# Fitting a helical minibinder to a tryptophan-rich face of a lytic transglycosylase

This site posed a problem of mixed chemistry. It presented tryptophans and leucines, which are hydrophobic, alongside arginines and lysine, whose charges are costly to remove from water without a partner. The target was the catalytic region of a lytic transglycosylase from Gammaproteobacteria, and the binder was a 65-residue, three-helix miniprotein. All structures and outcomes here were computed, and none was checked by experiment.

Target sequence: MAVFKSIGCNRFGVVIATLLCHGIPTSWAKDSIPANYRHIAAEHRLPADVLYSVAITESGQKLRSGKLRPWPWTLNVAGKALRYPTRLAAWRGLTEYLQQGVDLIDIGIMQVNWRYHREQLGSPWQALEPFHNTRTGARILKREHQKTGTWKTAIGHYHSPGSKPKQQERAQHYTQRVVKRMAQLRSE

Starting binder: MEETLEEVERAMERELEAVRKRLGGIIKIPEDATPEQFSELLLQSMEEPRNSDEKDAIYDAFIAP

At the start, the binder's N-terminus and helix 1 lay against target Trp91 and Trp125. Helix 2 crossed target Trp71, Pro85 and Thr86, while helix 3 ran past target Ser65, Arg69 and Pro72. Each step made substitutions in the parent, meaning the best design up to that point.

## Step 1: Glu3Leu + Ser39Tyr + Lys55Met

Against the parent, Glu3Leu + Ser39Tyr + Lys55Met lost on predicted binding. Binder Glu3, in the N-terminal loop, had hydrogen-bonded to target Trp91, Ser123 and the backbone of Trp125. Binder Ser39 in helix 2 had rested on target Thr86, and Lys55 in helix 3 had hydrogen-bonded to target Ser65.

The variant could not be placed reliably on the target, so its contacts were unknown. Leucine and methionine cannot replace those side-chain hydrogen bonds, and tyrosine needs far more room than serine, so any of these changes could have contributed. The starting design remained the parent.

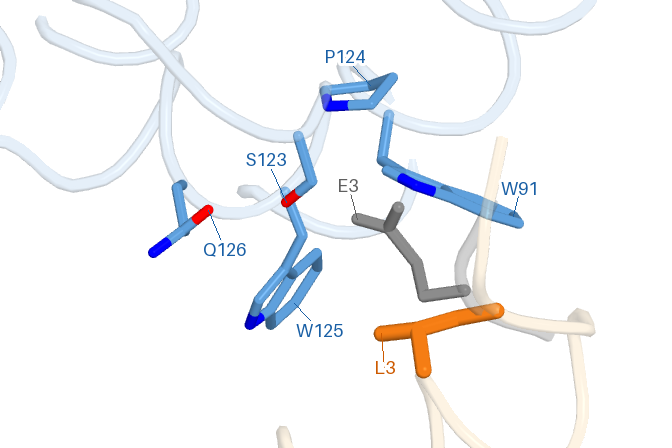
Glu3Leu beside target Trp91, Ser123 and Trp125, with the old side chain gray, the new one orange and target residues blue. These views use one predicted model apiece and draw its polar contacts as dashes; a bond that most other predictions lack is treated as absent in the text.

## Step 2: Met12Leu + Ile63Ala

The predicted effect of Met12Leu + Ile63Ala was to improve binding over the parent. In binder helix 1, Met12 had touched target Trp125, and leucine added target Leu88. In helix 3, Ile63 had touched target Pro72, and the smaller alanine reached Trp71 as well.

Binder Tyr59 also settled on target Trp71. Binder Asp56 gained a salt bridge to target Lys67, while binder Lys55 no longer sat near that like charge. Trimming position 63 may have let helix 3 seat better, although the substitutions were not tested separately. Both were carried forward.

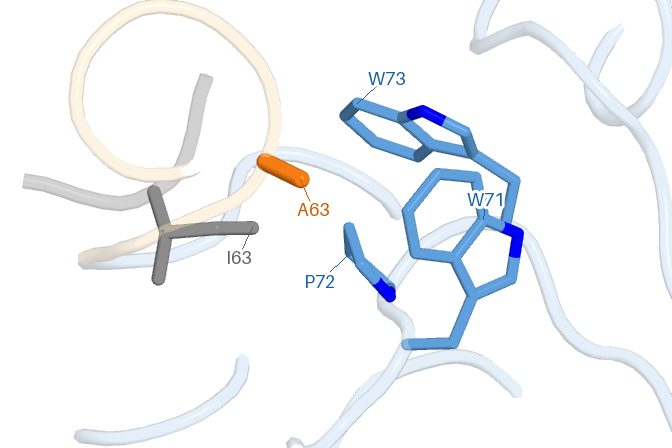
Ile63Ala beside target Trp71, Pro72 and Trp73, with the old binder overlaid on the new pose.

## Step 3: Glu48Ala

After Glu48Ala, the binder was predicted to hold the target more loosely than the parent did. Binder Glu48, in the loop after helix 2, had only grazed target Arg64 in this parent. The variant adopted a different pose, with the backbone of Ala48 hydrogen-bonded to target Asn36.

An acid near that arginine may have helped orient the binder, but so faint a contact did not fully explain the shift. Glu48 stayed.

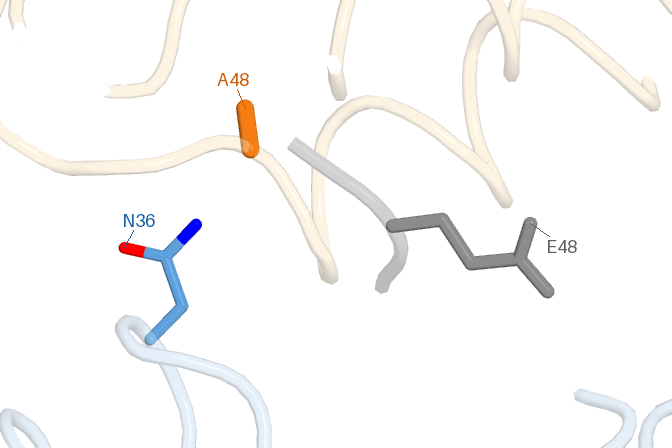
Glu48Ala near target Asn36, with the old binder overlaid on the new pose.

## Step 4: Glu2Phe

With Glu2Phe, predicted binding was enhanced. Binder Glu2, in the N-terminal loop, had made no lasting contact, whereas phenylalanine lay against target Leu98, Trp114 and Pro124.

The ring probably covered a hydrophobic patch that a carboxylate could not use. The gain came even though binder Glu3 lost its packing on target Trp91 and binder Lys55 left target Leu63. As a lone substitution, Phe2 could take the credit, and it joined the parent.

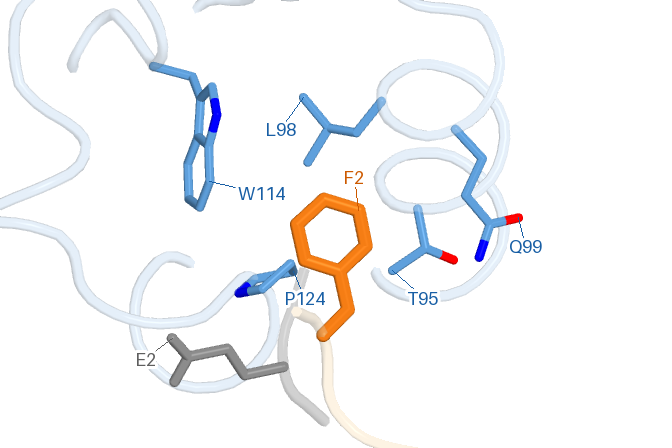
Glu2Phe among target Leu98, Trp114 and Pro124.

## Step 5: Met46Phe + Glu54Ile

The Met46Phe + Glu54Ile variant was predicted to bind less well than the parent. In binder helix 2, phenylalanine at 46 met target Trp71 just as methionine had. Position 54, in helix 3, had no persistent partner as either glutamate or isoleucine.

The losses lay elsewhere: binder Lys55 left target Ser65, Asp56 lost its salt bridge to target Arg69, and Phe62 came off target Trp71. Either the rigid ring or the β-branched isoleucine could have disturbed helix 3. Neither was kept.

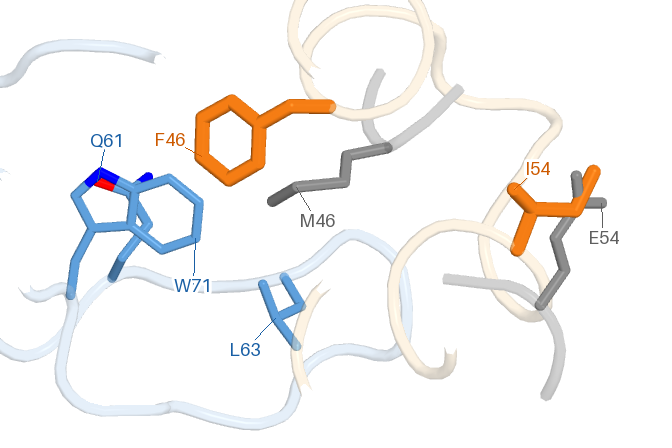
Met46Phe + Glu54Ile with target Gln61, Leu63 and Trp71, the old binder overlaid on the new pose.

## Step 6: Arg14Glu + Lys55Gln

Relative to the parent, Arg14Glu + Lys55Gln improved modelled binding. Binder position 14, in helix 1, stayed clear of the target. In helix 3, Lys55 had merely leaned on target Ser65, but glutamine hydrogen-bonded to that serine's side chain and backbone and packed on target Leu63 and Arg64. Binder Pro65 also picked up target Thr134.

A neutral amide that both donates and accepts hydrogen bonds plausibly suited this basic stretch better than lysine. Both substitutions made the binder more negative, though, so Arg14Glu may have helped from a distance. Both entered the parent.

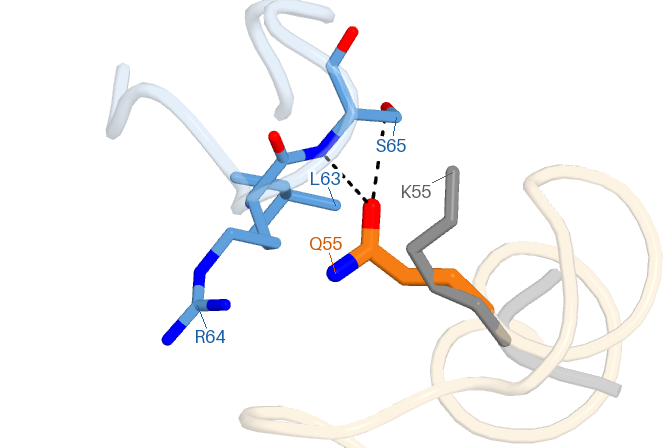
Lys55Gln against target Leu63, Arg64 and Ser65.

## Step 7: Glu40Asn + Ser52Asp

After Glu40Asn + Ser52Asp, the binder was expected to hold on about as tightly as the parent. Position 40 in binder helix 2 had no regular contact before or after. At the start of helix 3, Ser52 had brushed target Ser65, and aspartate sat more firmly against it without forming a salt bridge. These peripheral polar exchanges apparently mattered little, and the parent was retained.

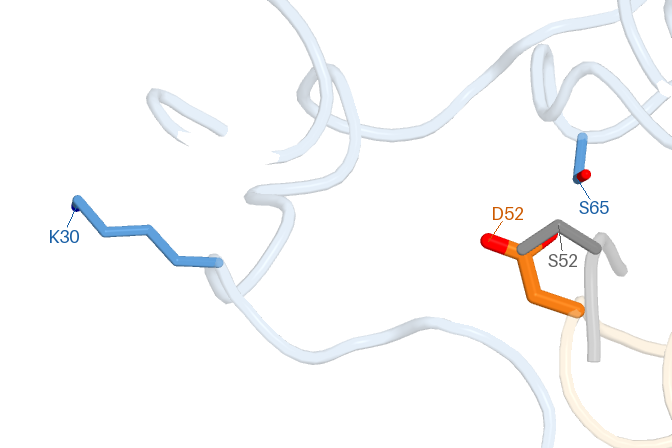
Ser52Asp near target Lys30 and Ser65.

## Step 8: Glu3Asp + Leu5Phe

With Glu3Asp + Leu5Phe, predicted binding was preserved. Although shorter, binder Asp3 kept the N-terminal loop's hydrogen bonds to target Trp91, Ser123 and the Trp125 backbone. In helix 1, Phe5 rested on target Trp91 as leucine had.

Binder Phe62 gained target Trp73, while Phe2 lost a contact it had by then with target Gln99. Each replacement seemed to do the same chemical job as the original, and the parent did not change.

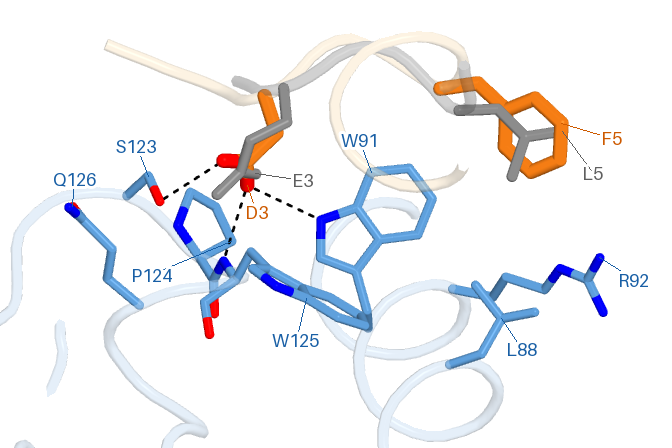
Glu3Asp + Leu5Phe around target Trp91, Ser123 and Trp125.

## Step 9: Leu43Phe + Asn51Thr + Ser52Asp

Against the parent, Leu43Phe + Asn51Thr + Ser52Asp won on computed binding. In binder helix 2, Leu43 had covered target Pro85 and Thr86, whereas phenylalanine bridged Pro85 and Trp71. Loop position 51 stayed off the target, and position 52 only skimmed target Ser65 in both designs.

Binder Phe62 gained target Trp73 and Thr86, and Pro49 met target Arg64. In exchange, binder Ala11 left target Trp125, Pro65 left target Thr134, and Glu47 lost a backbone hydrogen bond to target Arg64. Aromatic packing by Phe43 was the most plausible cause of the gain, though it was not isolated. All three substitutions were carried forward.

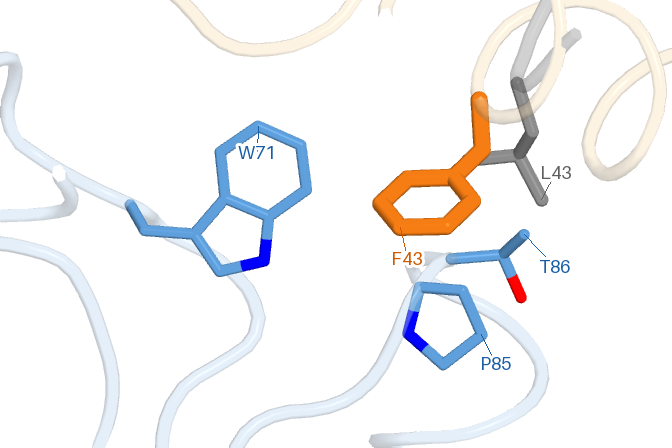
Leu43Phe beside target Trp71, Pro85 and Thr86.

## Step 10: Glu9Leu + Glu40Asn

Glu9Leu + Glu40Asn did essentially nothing to predicted binding. In binder helix 1, Glu9 had just reached target Leu88. Leucine packed against it properly, and binder Leu12 regained that contact too. Position 40 in helix 2 remained at the fringe of target Thr86.

The added hydrophobic contact may have been too exposed to pay off. The parent stood.

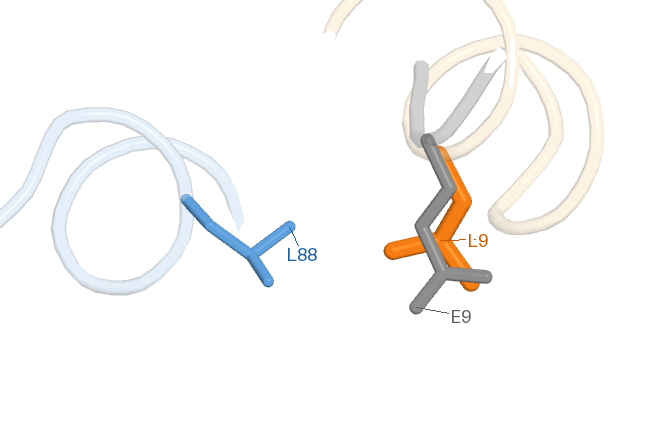
Glu9Leu next to target Leu88.

## Step 11: Phe2Gln + Leu12Tyr + Ala63Tyr

After Phe2Gln + Leu12Tyr + Ala63Tyr, the modelled grip was looser than the parent's. Binder Phe2 had covered target Leu98, Gln99 and Pro124, but glutamine only grazed Thr95 and Gln99. Both tyrosines spread further: Tyr12 in helix 1 added target Arg87 and Leu88 to Trp125, and Tyr63 in helix 3 added target Trp73 to Trp71 and Pro72.

Binder Glu3 and Pro65 also gained packing, yet Met46 and Tyr59 both lost target Trp71, and Tyr59 lost target Leu63. Removing the N-terminal ring and crowding helix 3 were both plausible costs. The variant was dropped.

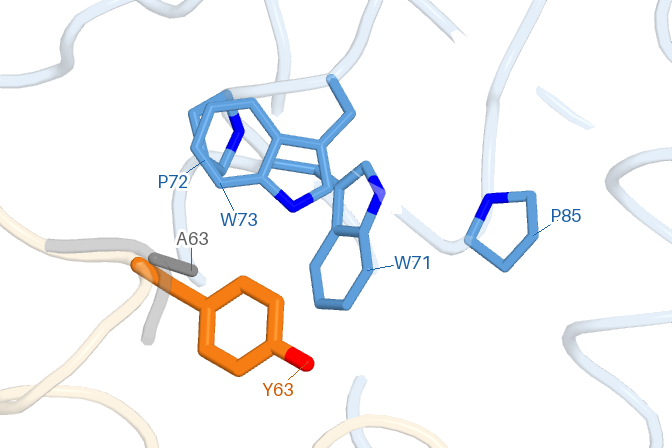
Ala63Tyr with target Trp71, Pro72, Trp73 and Pro85.

## Step 12: Phe2Ser + Glu3Leu + Leu12Ser

With Phe2Ser + Glu3Leu + Leu12Ser, predicted binding was greatly diminished. Binder Ser2 gave up the ring's hold on target Leu98 and Gln99 and hardly reached Ser123 and Pro124. Leu3 still touched target Trp125 but made none of glutamate's hydrogen bonds. Ser12 in helix 1 also stayed on that tryptophan, with much less nonpolar surface to offer, and binder Ala11 moved into contact with it.

Weakening hydrophobic and polar anchors at the same end of the binder probably explained the size of the drop, though the shares could not be separated. The parent was kept.

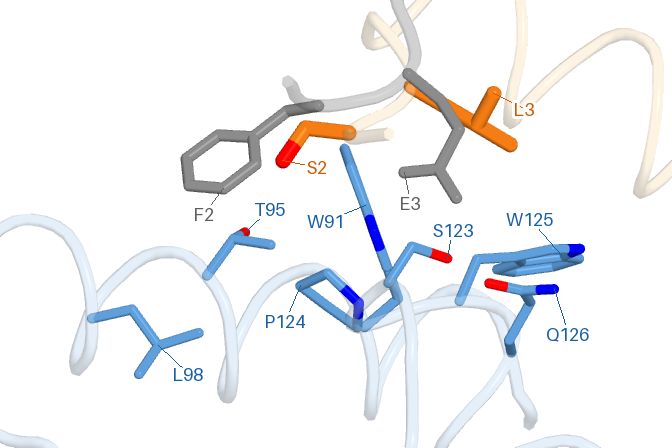
Glu3Leu + Phe2Ser near target Trp91, Leu98, Ser123, Pro124 and Trp125.

## Step 13: Ile27Val + Glu40Asn

Ile27Val + Glu40Asn tied with the parent on predicted binding. Binder position 27, in the loop after helix 1, lay away from the target with either side chain, and position 40 in helix 2 still only brushed target Thr86. A conservative trim outside the interface and a polar swap at its edge presumably had little to disturb. Neither was adopted.

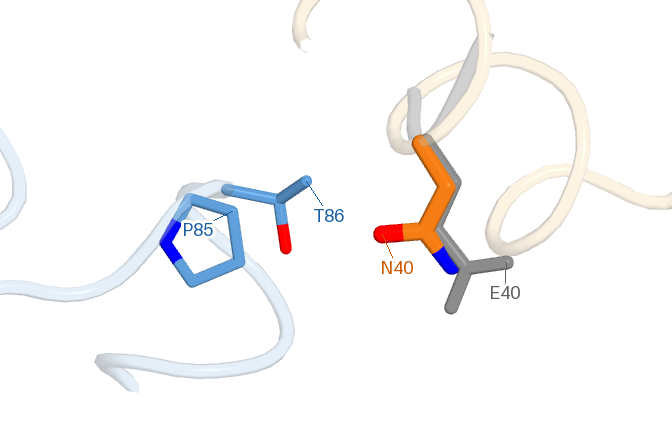
Glu40Asn near target Pro85 and Thr86.

## Step 14: Met46Phe + Arg50Lys

The Met46Phe + Arg50Lys variant left computed binding essentially unchanged. In binder helix 2, Phe46 kept methionine's contact with target Trp71 and added target Leu63. Loop position 50 remained basic and unengaged.

Binder Ala11 gained target Trp125, and Asp52 gained target Arg64 and Ser65. However, binder Gln55 lost its hydrogen bonds to target Ser65, and Asp56 lost its salt bridge to target Arg69, as in step 5. The ring seemed to trade polar contacts for packing, and the parent was retained.

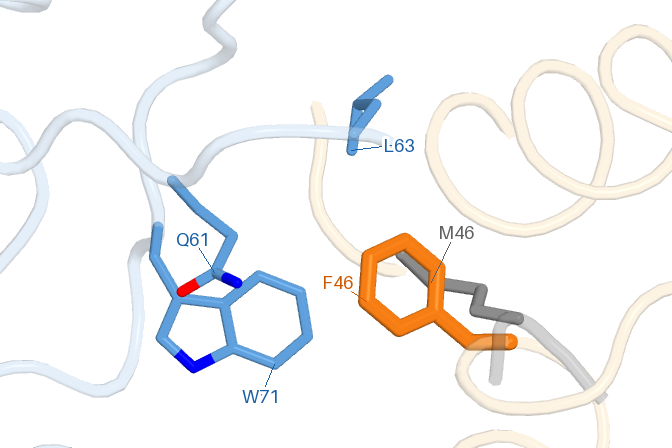
Met46Phe beside target Gln61, Leu63 and Trp71.

## Step 15: Glu47Leu + Ala63Val

After Glu47Leu + Ala63Val, the binder was predicted to hold on more loosely than the parent. Position 47, at the end of binder helix 2, had only marginal contact with target Arg64 either way, but leucine removed a nearby negative charge. In helix 3, Val63 added target Trp73 to alanine's Trp71 and Pro72.

Binder Phe62 lost target Trp73, and Tyr59 lost target Trp71, as it had with Tyr63. Extra bulk at 63 may have displaced these neighboring rings, although the lost charge could also have mattered. Neither substitution was kept.

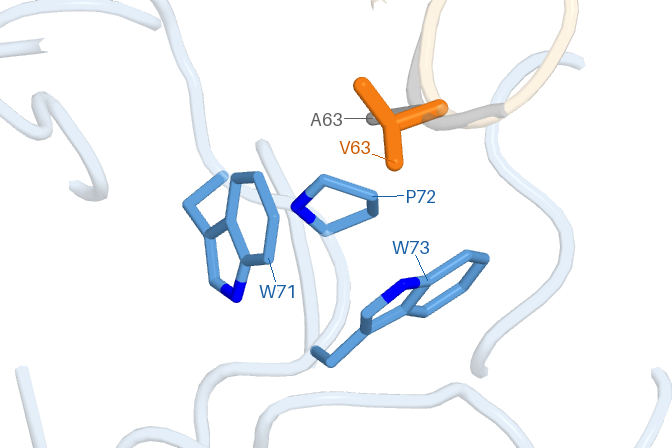
Ala63Val against target Trp71, Pro72 and Trp73.

## The resulting design

The best design came from step 9 and carried Glu2Phe + Met12Leu + Arg14Glu + Leu43Phe + Asn51Thr + Ser52Asp + Lys55Gln + Ile63Ala. It was predicted to bind far better than the starting design, with a confidently modelled interface.

Final binder: MFETLEEVERALEEELEAVRKRLGGIIKIPEDATPEQFSELLFQSMEEPRTDDEQDAIYDAFAAP

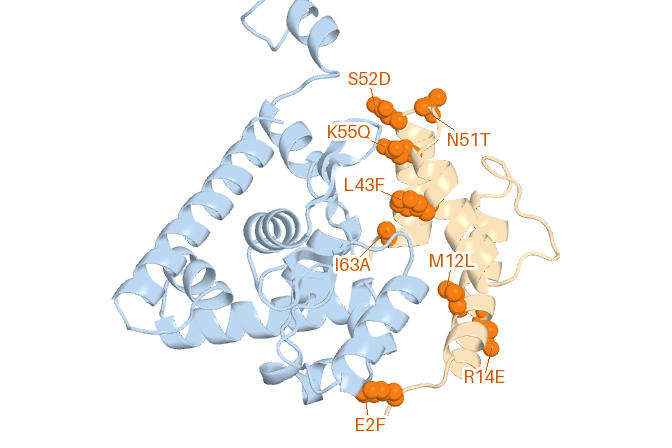
The whole final complex, with the target pale blue, the binder pale orange and side chains that differ from the start shown as orange spheres.

## What this target wanted

At the binder's N-terminus, the predictions favored an aromatic ring at position 2, over target Leu98 and Pro124. Beside it they favored an acid at 3, either glutamate or aspartate, hydrogen-bonding to target Trp91, Ser123 and Trp125. Hydrophobic binder residues at 5, 8 and 12 covered those tryptophans.

Around target Trp71, the favored binder combined Phe43, Met46, Tyr59 and Phe62 with a small Ala63. Binder Gln55 supplied a neutral amide for target Ser65. Acids met the basic rim: binder Glu15 paired with target Arg87, Glu36 with target Arg92, Asp56 with target Lys67 and Arg69, and Asp60 with target Arg69. Binder Pro65 rested on target Tyr37, Ile109, Pro130 and Phe131. Those rim acids and the proline were never varied.

The predictions argued against a polar residue at binder position 2, leucine at 3, alanine at 48 and extra bulk at 63, although much of that evidence came from combined substitutions. Larger hydrophobic side chains at 5 and 46, or leucine at 9, brought no predicted gain. Added packing looked most useful where it left the neighboring rings and hydrogen bonds in place.